Researcher: The target is a sulfhydryl oxidase from Pterygota: MPAHSEDDEDKPCRACSDFKTWAKSQNKVTFTSPTKQPKPRPKDCPLDKDEIGTSTWAFLHSMASYYPKKPTKKQSEDMARFFNIFAQFYPCEPCALDFQADIKQHPPRTENQDTLAKWLCERHNTVNIKLGKPVFDCTRVHERWRDGWVDGSCD

The starting nanobody, numbered sequentially along its chain, is: QVQLQESGGGLVQAGGSLRLSCAASGRTINDYAMGWFRQAPGKEREFVATVISTDSTPVYADFVKGRFTLSRDNAKNMVYLQMNSLKPEDTAVYYCGALKIIRSESDTGELNYWGQGTQVTVSS

Predicted complex (target, then binder):
Amino acid sequence: MPAHSEDDEDKPCRACSDFKTWAKSQNKVTFTSPTKQPKPRPKDCPLDKDEIGTSTWAFLHSMASYYPKKPTKKQSEDMARFFNIFAQFYPCEPCALDFQADIKQHPPRTENQDTLAKWLCERHNTVNIKLGKPVFDCTRVHERWRDGWVDGSCD
Amino acid sequence: QVQLQESGGGLVQAGGSLRLSCAASGRTINDYAMGWFRQAPGKEREFVATVISTDSTPVYADFVKGRFTLSRDNAKNMVYLQMNSLKPEDTAVYYCGALKIIRSESDTGELNYWGQGTQVTVSS
Repeated sequence: MPAHSEDDEDKPCRACSDFKTWAKSQNKVTFTSPTKQPKPRPKDCPLDKDEIGTSTWAFLHSMASYYPKKPTKKQSEDMARFFNIFAQFYPCEPCALDFQADIKQHPPRTENQDTLAKWLCERHNTVNIKLGKPVFDCTRVHERWRDGWVDGSCD
Repeated sequence: QVQLQESGGGLVQAGGSLRLSCAASGRTINDYAMGWFRQAPGKEREFVATVISTDSTPVYADFVKGRFTLSRDNAKNMVYLQMNSLKPEDTAVYYCGALKIIRSESDTGELNYWGQGTQVTVSS
């Protein structure tokens, strides 16, 4: 859900994928070379911000993709309430505050499965855009989280 | 490999207007969300505006408050930022960015691209 930052010292930039990394490369101290995958942390450690964000977005997108196609009024109200409560407790205070503000301006669209899935994808892209990260094509949200890719690669 | 070149910056009085342009070359911008970011001296980069595709509504930072309008022309491989009612706090280097549209978070192919920036200075 919330975007993560590139603060870690040992995370090389493959092609300087965001502005913070680019800006450092323009300073008198040369930052980073483009490089490959970061070193993995042991799997039994507390999750870092990137890992928490990845897991959280995976859960939320999956939940939205299986939200009822014809929700009851209570289901619709509860889902909207869920996102508002969730935004308060996300374990990154700046991320949580940003998401709270964003969903206040763009309330959850809980009318049906399609509107919720698209809404969440748009919120995810807003976070990624703010951090200068790649974005997802929201017309393919159900391929990514429910049906699998049409080229059969998930079969 | 997308190359981005900003233009249209300059000195303007408070309350004035500027139109920034971003010309893309090397590849079409169809597969990228296009946007503008800015960085004032001594401050961190901040998001200004983006649009994912021509049929999407642009997203703006809260401080824009309707003063800026982003548009893109995929046929000409151009992105524009119309800036009105400029304030001294809008003084910054403005960067055009091409943010890759990916199919999943694990897509590590071609990454985002950035221009060299254009200076906007708003005097009181």

Modeller: All structures and binding changes here are computed predictions, not measurements.

Researcher: In the binder's CDR3, Ile101 packs against target Val135, Phe136 and Asp137, and Ser104 against target Arg144. Could I101M+S104D give a tighter hold?

Modeller: No, the predicted hold is far looser, so the starting design remains the current lead. No reliable pose emerges. Flexible methionine may fit less snugly than branched isoleucine, but either substitution could be responsible.

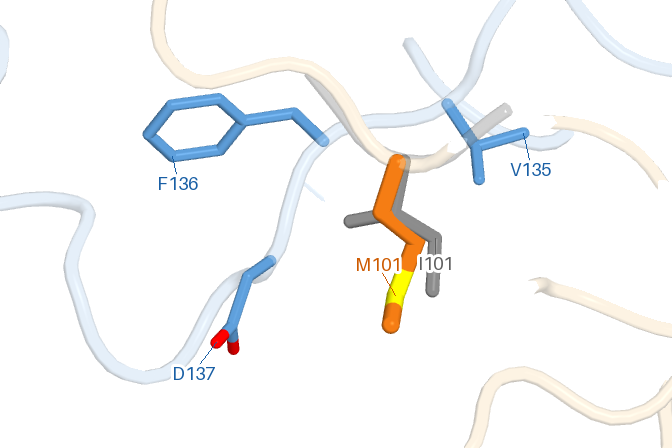
I101M beside target Val135, Phe136 and Asp137, with the old side chain gray, the new one orange and target residues blue. Each close-up shows one of several predicted models, with close polar atoms joined by dashes; some don't hold up in repeat predictions, and the text doesn't count them.

Researcher: Binder Leu111 has no steady contact, while Asn112 hydrogen-bonds to the backbone of target Gly132 and touches Pro134. If I introduce L111P+N112K, does predicted binding go down?

Modeller: No, it rises sharply, and this mutant becomes the current lead. The pose shifts: binder Pro111 meets target Pro134, and binder Glu105 reaches target Phe136. Binder Lys112 only grazes target Gly132, which binder Trp114 leaves. The new packing may outweigh the lost hydrogen bond.

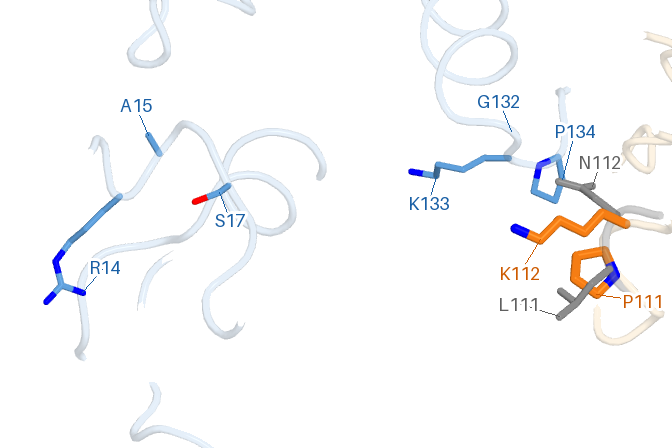
L111P+N112K near target Gly132, Lys133 and Pro134.

Researcher: Binder Thr28, in CDR1, has no steady contact, and Lys112 brushes target Gly132. Is the interaction likely to be reinforced by T28S+K112N?

Modeller: No, it is likely badly undermined, so both are dropped. Asn112 regains its hydrogen bond, but binder Pro111 loses target Pro134 and binder Phe37 loses target Gly132. Since Ser28 also makes no steady contact, I infer that lysine at 112 supports the better arrangement.

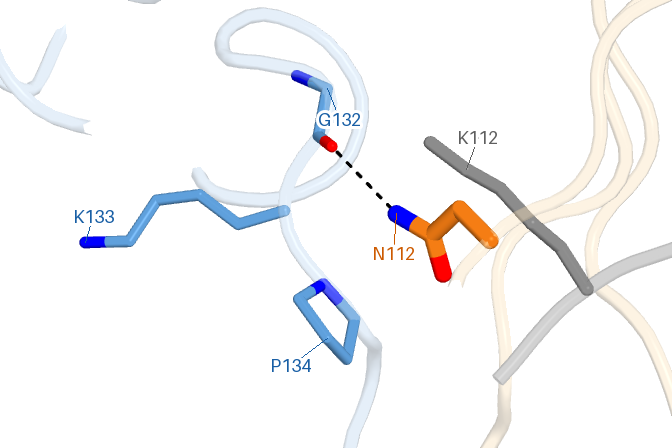
K112N beside target Gly132, Lys133 and Pro134.

Researcher: In CDR3, Leu99 rests on target Gly132 and Lys133, and Ile101 on target Val135 and Asp137. Could L99Y+I101L tighten the hold?

Modeller: No, the modelled hold is much looser, with no dependable pose, and the current lead stands. Tyrosine adds bulk and leucine moves a branch point, and either might spoil a close fit against this target loop.

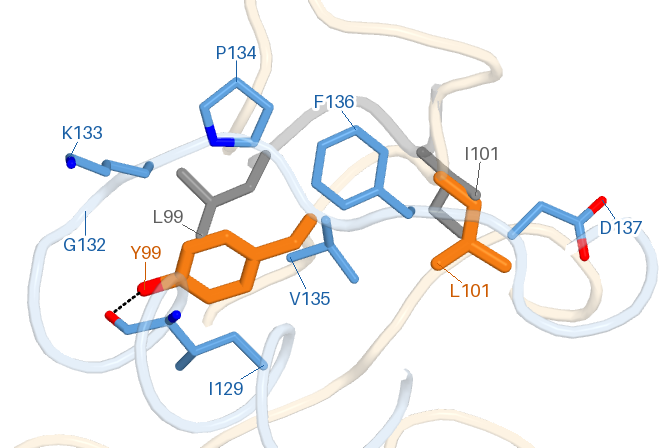
L99Y+I101L near target Ile129 and the stretch from Gly132 to Asp137.

Researcher: Ile52, in CDR2, packs against target Asn125 and Ile129, and binder Pro111 against target Pro134. With I52M+P111A, does binding go down?

Modeller: Yes, it is predicted to drop steeply, so neither is kept. Ala111 still touches target Pro134, but Met52 moves to target Val135, while binder Ala33 loses that residue and binder Phe37 loses target Gly132. The longer methionine may disturb its neighbours' packing.

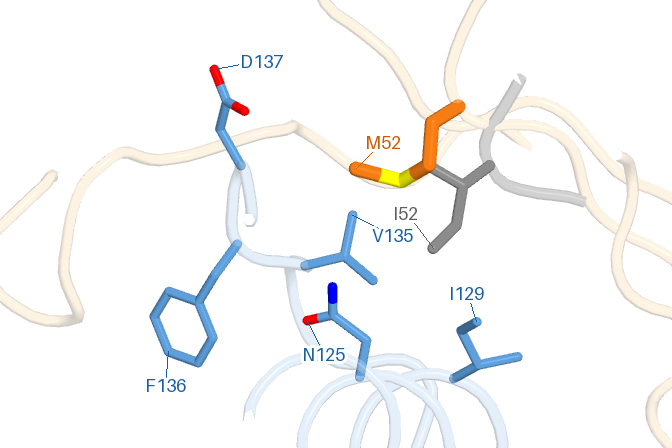
I52M with target Asn125, Ile129 and Val135.

Researcher: Binder Ile52 covers target Asn125 and Ile129, and Leu99 covers target Gly132 and Lys133. Is I52N+L99I likely to reinforce the interaction?

Modeller: No, it is likely much weakened, and the mutant is set aside without a trustworthy pose. Polar asparagine may be a poor partner for target Ile129, though the altered branching at 99 could matter too.

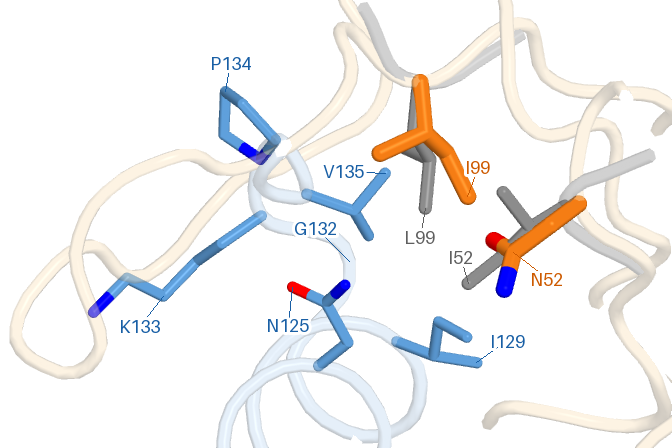
I52N+L99I laid onto the earlier design's pose, near target Asn125, Ile129, Gly132 and Lys133.

Researcher: Binder Leu99 lies on target Gly132 and Lys133, and Pro111 on target Pro134. Could L99E+P111H give a firmer grip?

Modeller: No, the computed grip is far weaker, and the current lead stays. The pose is uncertain, but both substitutions put polar groups where nonpolar ones packed, and shielding those from water may be costly.

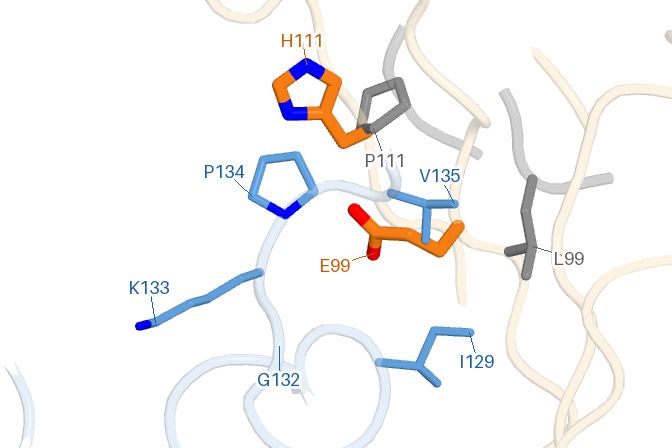
L99E+P111H near target Gly132, Lys133 and Pro134.

Researcher: Asp107, in CDR3, has no steady contact, and binder Pro111 touches target Pro134. If I introduce D107E+P111L, does predicted binding fall?

Modeller: No, it goes up, making this the current lead. The restored Leu111 packs on target Pro134, now joined by binder Lys112, while Glu107 makes no steady contact. Proline at 111 therefore seems dispensable. Leucine may cover the target's ring better, though an indirect effect of Glu107 is possible.

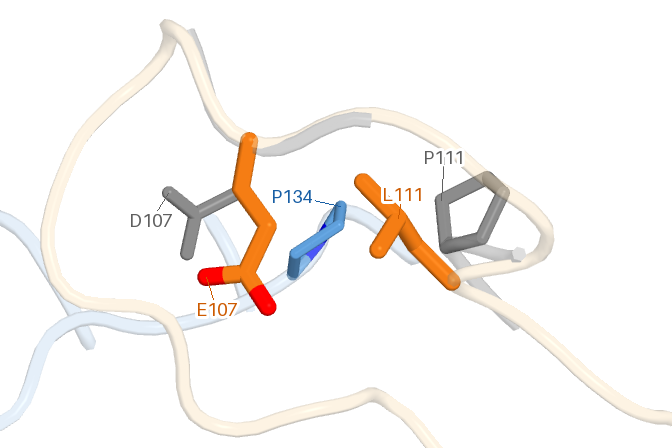
D107E+P111L with target Pro134, the old binder laid onto the new pose.

Researcher: Val59, in CDR2, lightly touches target Thr126, Ile129 and Lys130, and binder Leu99 sits on target Gly132 and Lys133. Is V59T+L99Y likely to strengthen the interaction?

Modeller: No, it is likely undermined, so neither carries forward. The pose shifts, with Thr59 hydrogen-bonding to target His106 and Arg123, and Tyr99 packing on target Ile129 and Val135. Binder Phe47 and Ile52 lose target Ile129, although binder Phe37 moves onto it. The new hydrogen bonds apparently don't repay the rearranged packing.

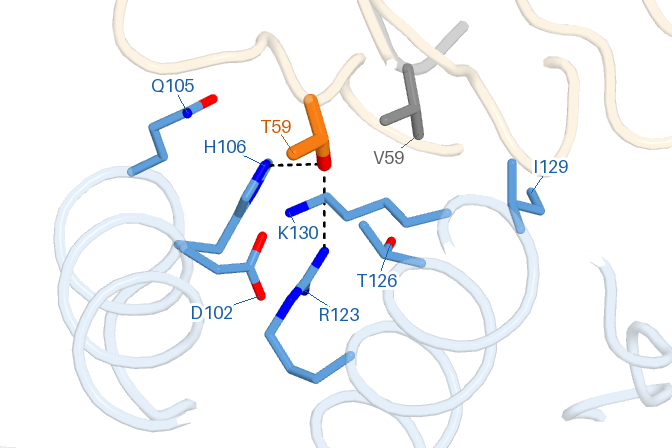
V59T with target His106, Arg123, Thr126 and Ile129.

Researcher: Arg103, in CDR3, forms a salt bridge with target Asp151 and packs on Trp149, but lies near the target's like-charged Arg140. Binder Ser104 skims target Phe136, Arg144 and Trp149. Could R103Y+S104G tighten the hold?

Modeller: No, the expected hold is far looser, with no convincing pose, so both are discarded. Tyrosine cannot form the salt bridge, and glycine may make the loop floppier.

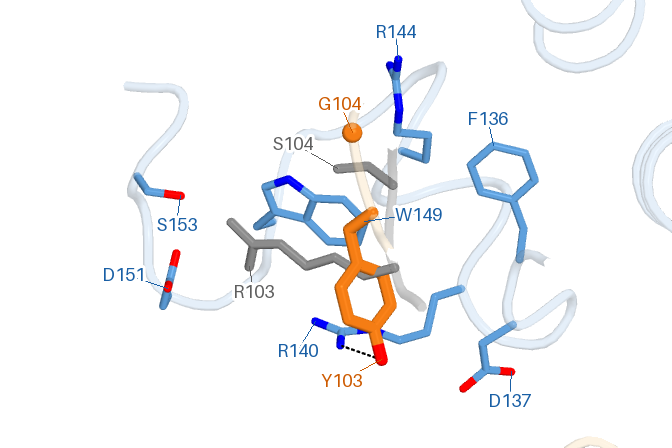
R103Y+S104G near target Arg140, Arg144, Trp149 and Asp151.

Researcher: Take the same binder pair, Arg103 bridging to target Asp151 and Ser104 grazing target Arg144. With R103L+S104L, does binding go down?

Modeller: Yes, predicted binding drops heavily, and the current lead is unchanged. No pose is reliable. Leucines could suit the target's aromatic rings, but offer nothing to the charges around them.

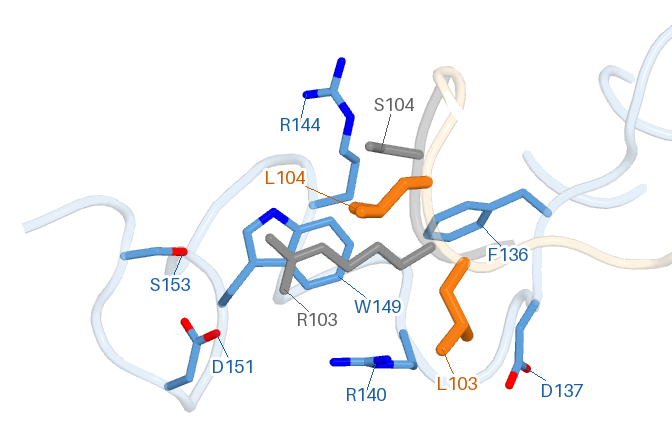
R103L+S104L near target Phe136, Arg144, Trp149 and Asp151.

Researcher: Thr50, in CDR2, touches target Ile129, and binder Ile101 touches target Val135 and Asp137. Is the interaction likely to be reinforced by T50L+I101F?

Modeller: No, it is likely greatly undermined, and neither is retained. Both keep their partners, Phe101 adds target Phe136, and binder Arg103 and Glu105 gain hydrogen bonds. But the pose shifts, and binder Ala33, Phe37 and Phe47 lose target Val135, Gly132 and Lys130 respectively. The extra bulk may lever that face away.

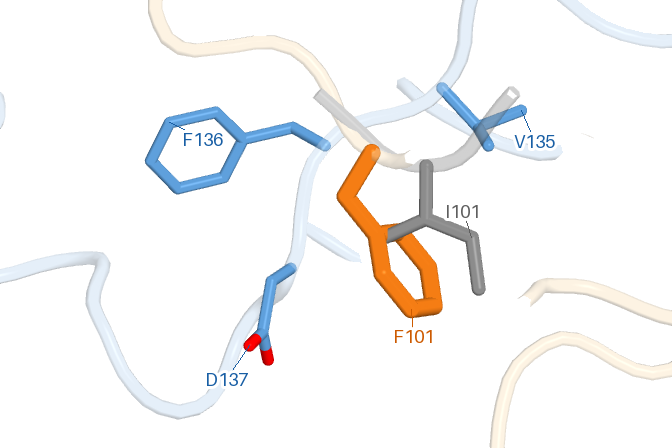
I101F beside target Val135, Phe136 and Asp137.

Researcher: Binder Leu99 packs on target Gly132 and Lys133, while Arg103 engages target Trp149 and Asp151. Could L99G+R103N give a tighter hold?

Modeller: No, a far looser one is predicted, so the current lead stays. The model settles on no clear pose. Glycine presumably leaves a gap, and short, neutral asparagine cannot replace a salt bridge.

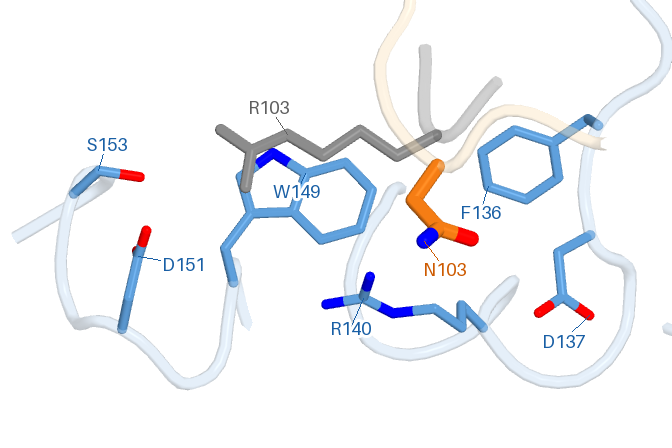
R103N near target Arg140, Trp149 and Asp151.

Researcher: Asn30, in CDR1, has no steady contact, and binder Arg103 pairs with target Asp151 close to Arg140. If I introduce N30S+R103S, does binding go down?

Modeller: Yes, modelled binding falls a long way, and both are dropped. Ser30 has no steady partner either. Ser103 hydrogen-bonds to target Arg140, but the Asp151 and Trp149 contacts disappear. Binder Ile102 also loses target Phe136, and binder Lys112 loses target Pro134. Relieving the charge repulsion seems worth less than what arginine provides.

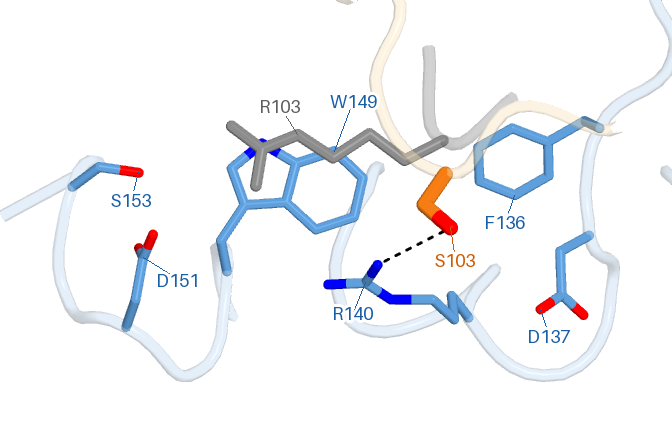
R103S with target Arg140, Trp149 and Asp151.

Researcher: Lys100, in CDR3, makes a backbone-to-backbone hydrogen bond with target Val135, and binder Lys112 packs on target Pro134. Is K100W+K112L likely to reinforce the interaction?

Modeller: No, it is likely severely weakened, and the mutant is not kept. Without a credible pose, the cause is unclear. Tryptophan could make the same backbone bond, so its bulk or the loss of either lysine may be responsible.

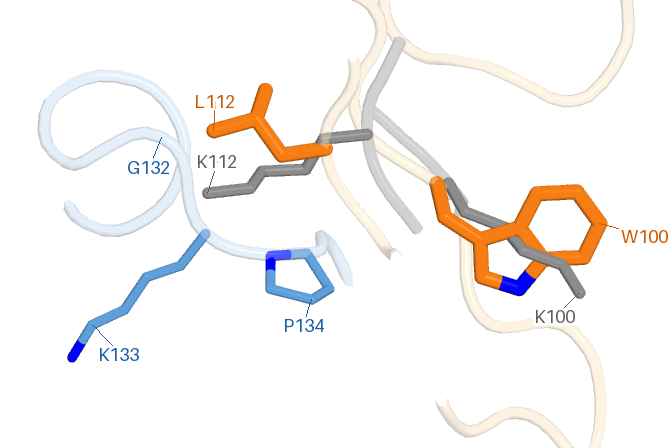
K100W+K112L near target Gly132, Lys133 and Pro134.

Researcher: Binder Ile102 packs on target Pro134 and Phe136, and its backbone bonds to those of Val135 and Asp137. Binder Glu105 touches target Phe136 and forms a salt bridge with Arg144. Could I102F+E105L improve the grip?

Modeller: No, the predicted grip is much looser and the pose unresolved, so the current lead stands. Phenylalanine may crowd the paired backbones, and leucine cannot balance the charge of target Arg144.

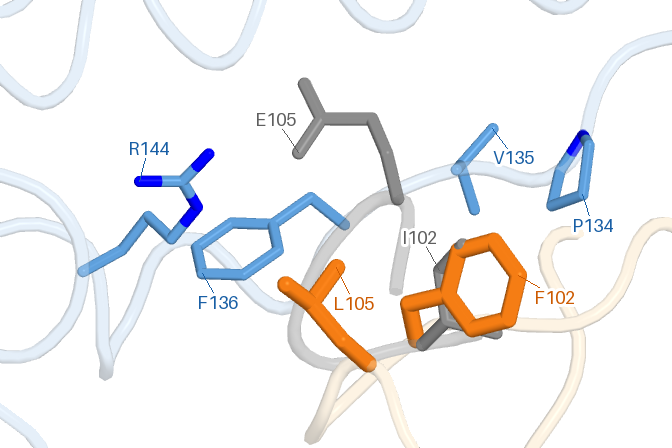
I102F+E105L near target Pro134, Val135, Phe136 and Arg144.

Researcher: Binder Arg103 and Glu105 form salt bridges with target Asp151 and Arg144 respectively. With R103L+E105L, does binding go down?

Modeller: Yes, it is expected to drop sharply, and neither is kept. No dependable pose appears. Both bridging charges are gone, and hydrophobic packing alone probably cannot replace them.

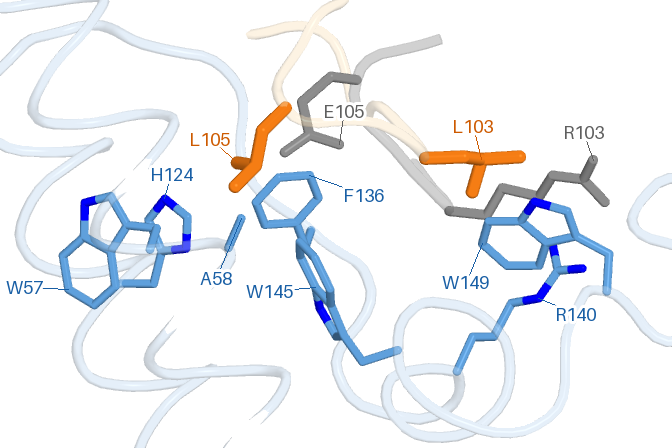
R103L+E105L near target Phe136, Arg140, Trp145 and Trp149.

Researcher: Binder Thr28 has no steady partner, while Arg103 contacts target Trp149 and Asp151. Is T28S+R103S likely to reinforce the interaction?

Modeller: No, it is likely strongly undermined, and both are discarded. The pose shifts, and Ser103 makes a backbone hydrogen bond with target Arg140. Binder Phe37, Leu99 and Ile102 lose target Gly132, Lys133 and Phe136 respectively, despite some gains elsewhere. R103S fares poorly alongside two different substitutions that lack steady contacts, which points to losing arginine as the cause.

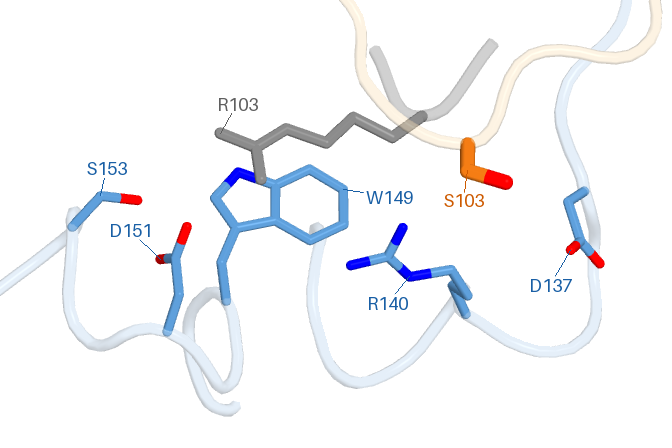
R103S beside target Asp137, Arg140, Trp149 and Asp151.

Researcher: Which design comes out best overall?

Modeller: The current lead, predicted to bind far better than the start. With Leu111 restored, it differs only by D107E+N112K: QVQLQESGGGLVQAGGSLRLSCAASGRTINDYAMGWFRQAPGKEREFVATVISTDSTPVYADFVKGRFTLSRDNAKNMVYLQMNSLKPEDTAVYYCGALKIIRSESETGELKYWGQGTQVTVSS

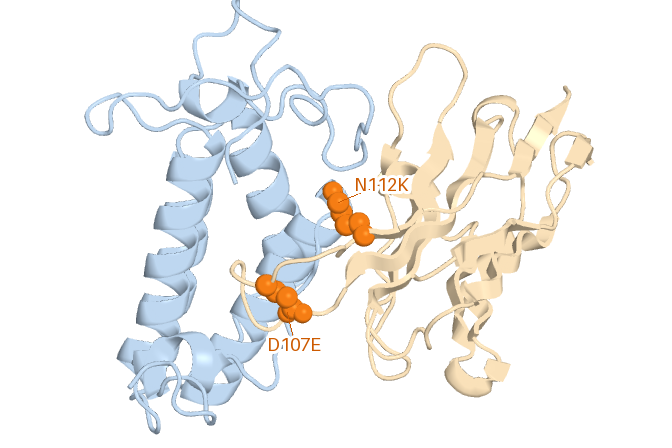
The whole final complex, with the target pale blue, the binder pale orange and side chains that differ from the start as orange spheres.

Researcher: What does this target want from a binder?

Modeller: The predictions favor a CDR3 lying along the target loop from Gly132 to Asp137, held by backbone hydrogen bonds from binder Lys100 and Ile102. They favor medium-sized, branched hydrophobic side chains at binder Leu99, Ile101 and Ile102, with Leu111 and Lys112 against target Pro134. Binder Ala33, Phe37, Phe47, Thr50 and Ile52 complete the packing around target Ile129, Gly132 and Val135.

They also favor two complementary charges: binder Arg103 for target Asp151, despite nearby Arg140, and binder Glu105 for target Arg144.

They disfavor removing those charges, adding aromatic bulk at binder positions 99 to 102, and trading nonpolar packing for polar contacts. Because the substitutions come in pairs, these preferences for individual positions remain inferences.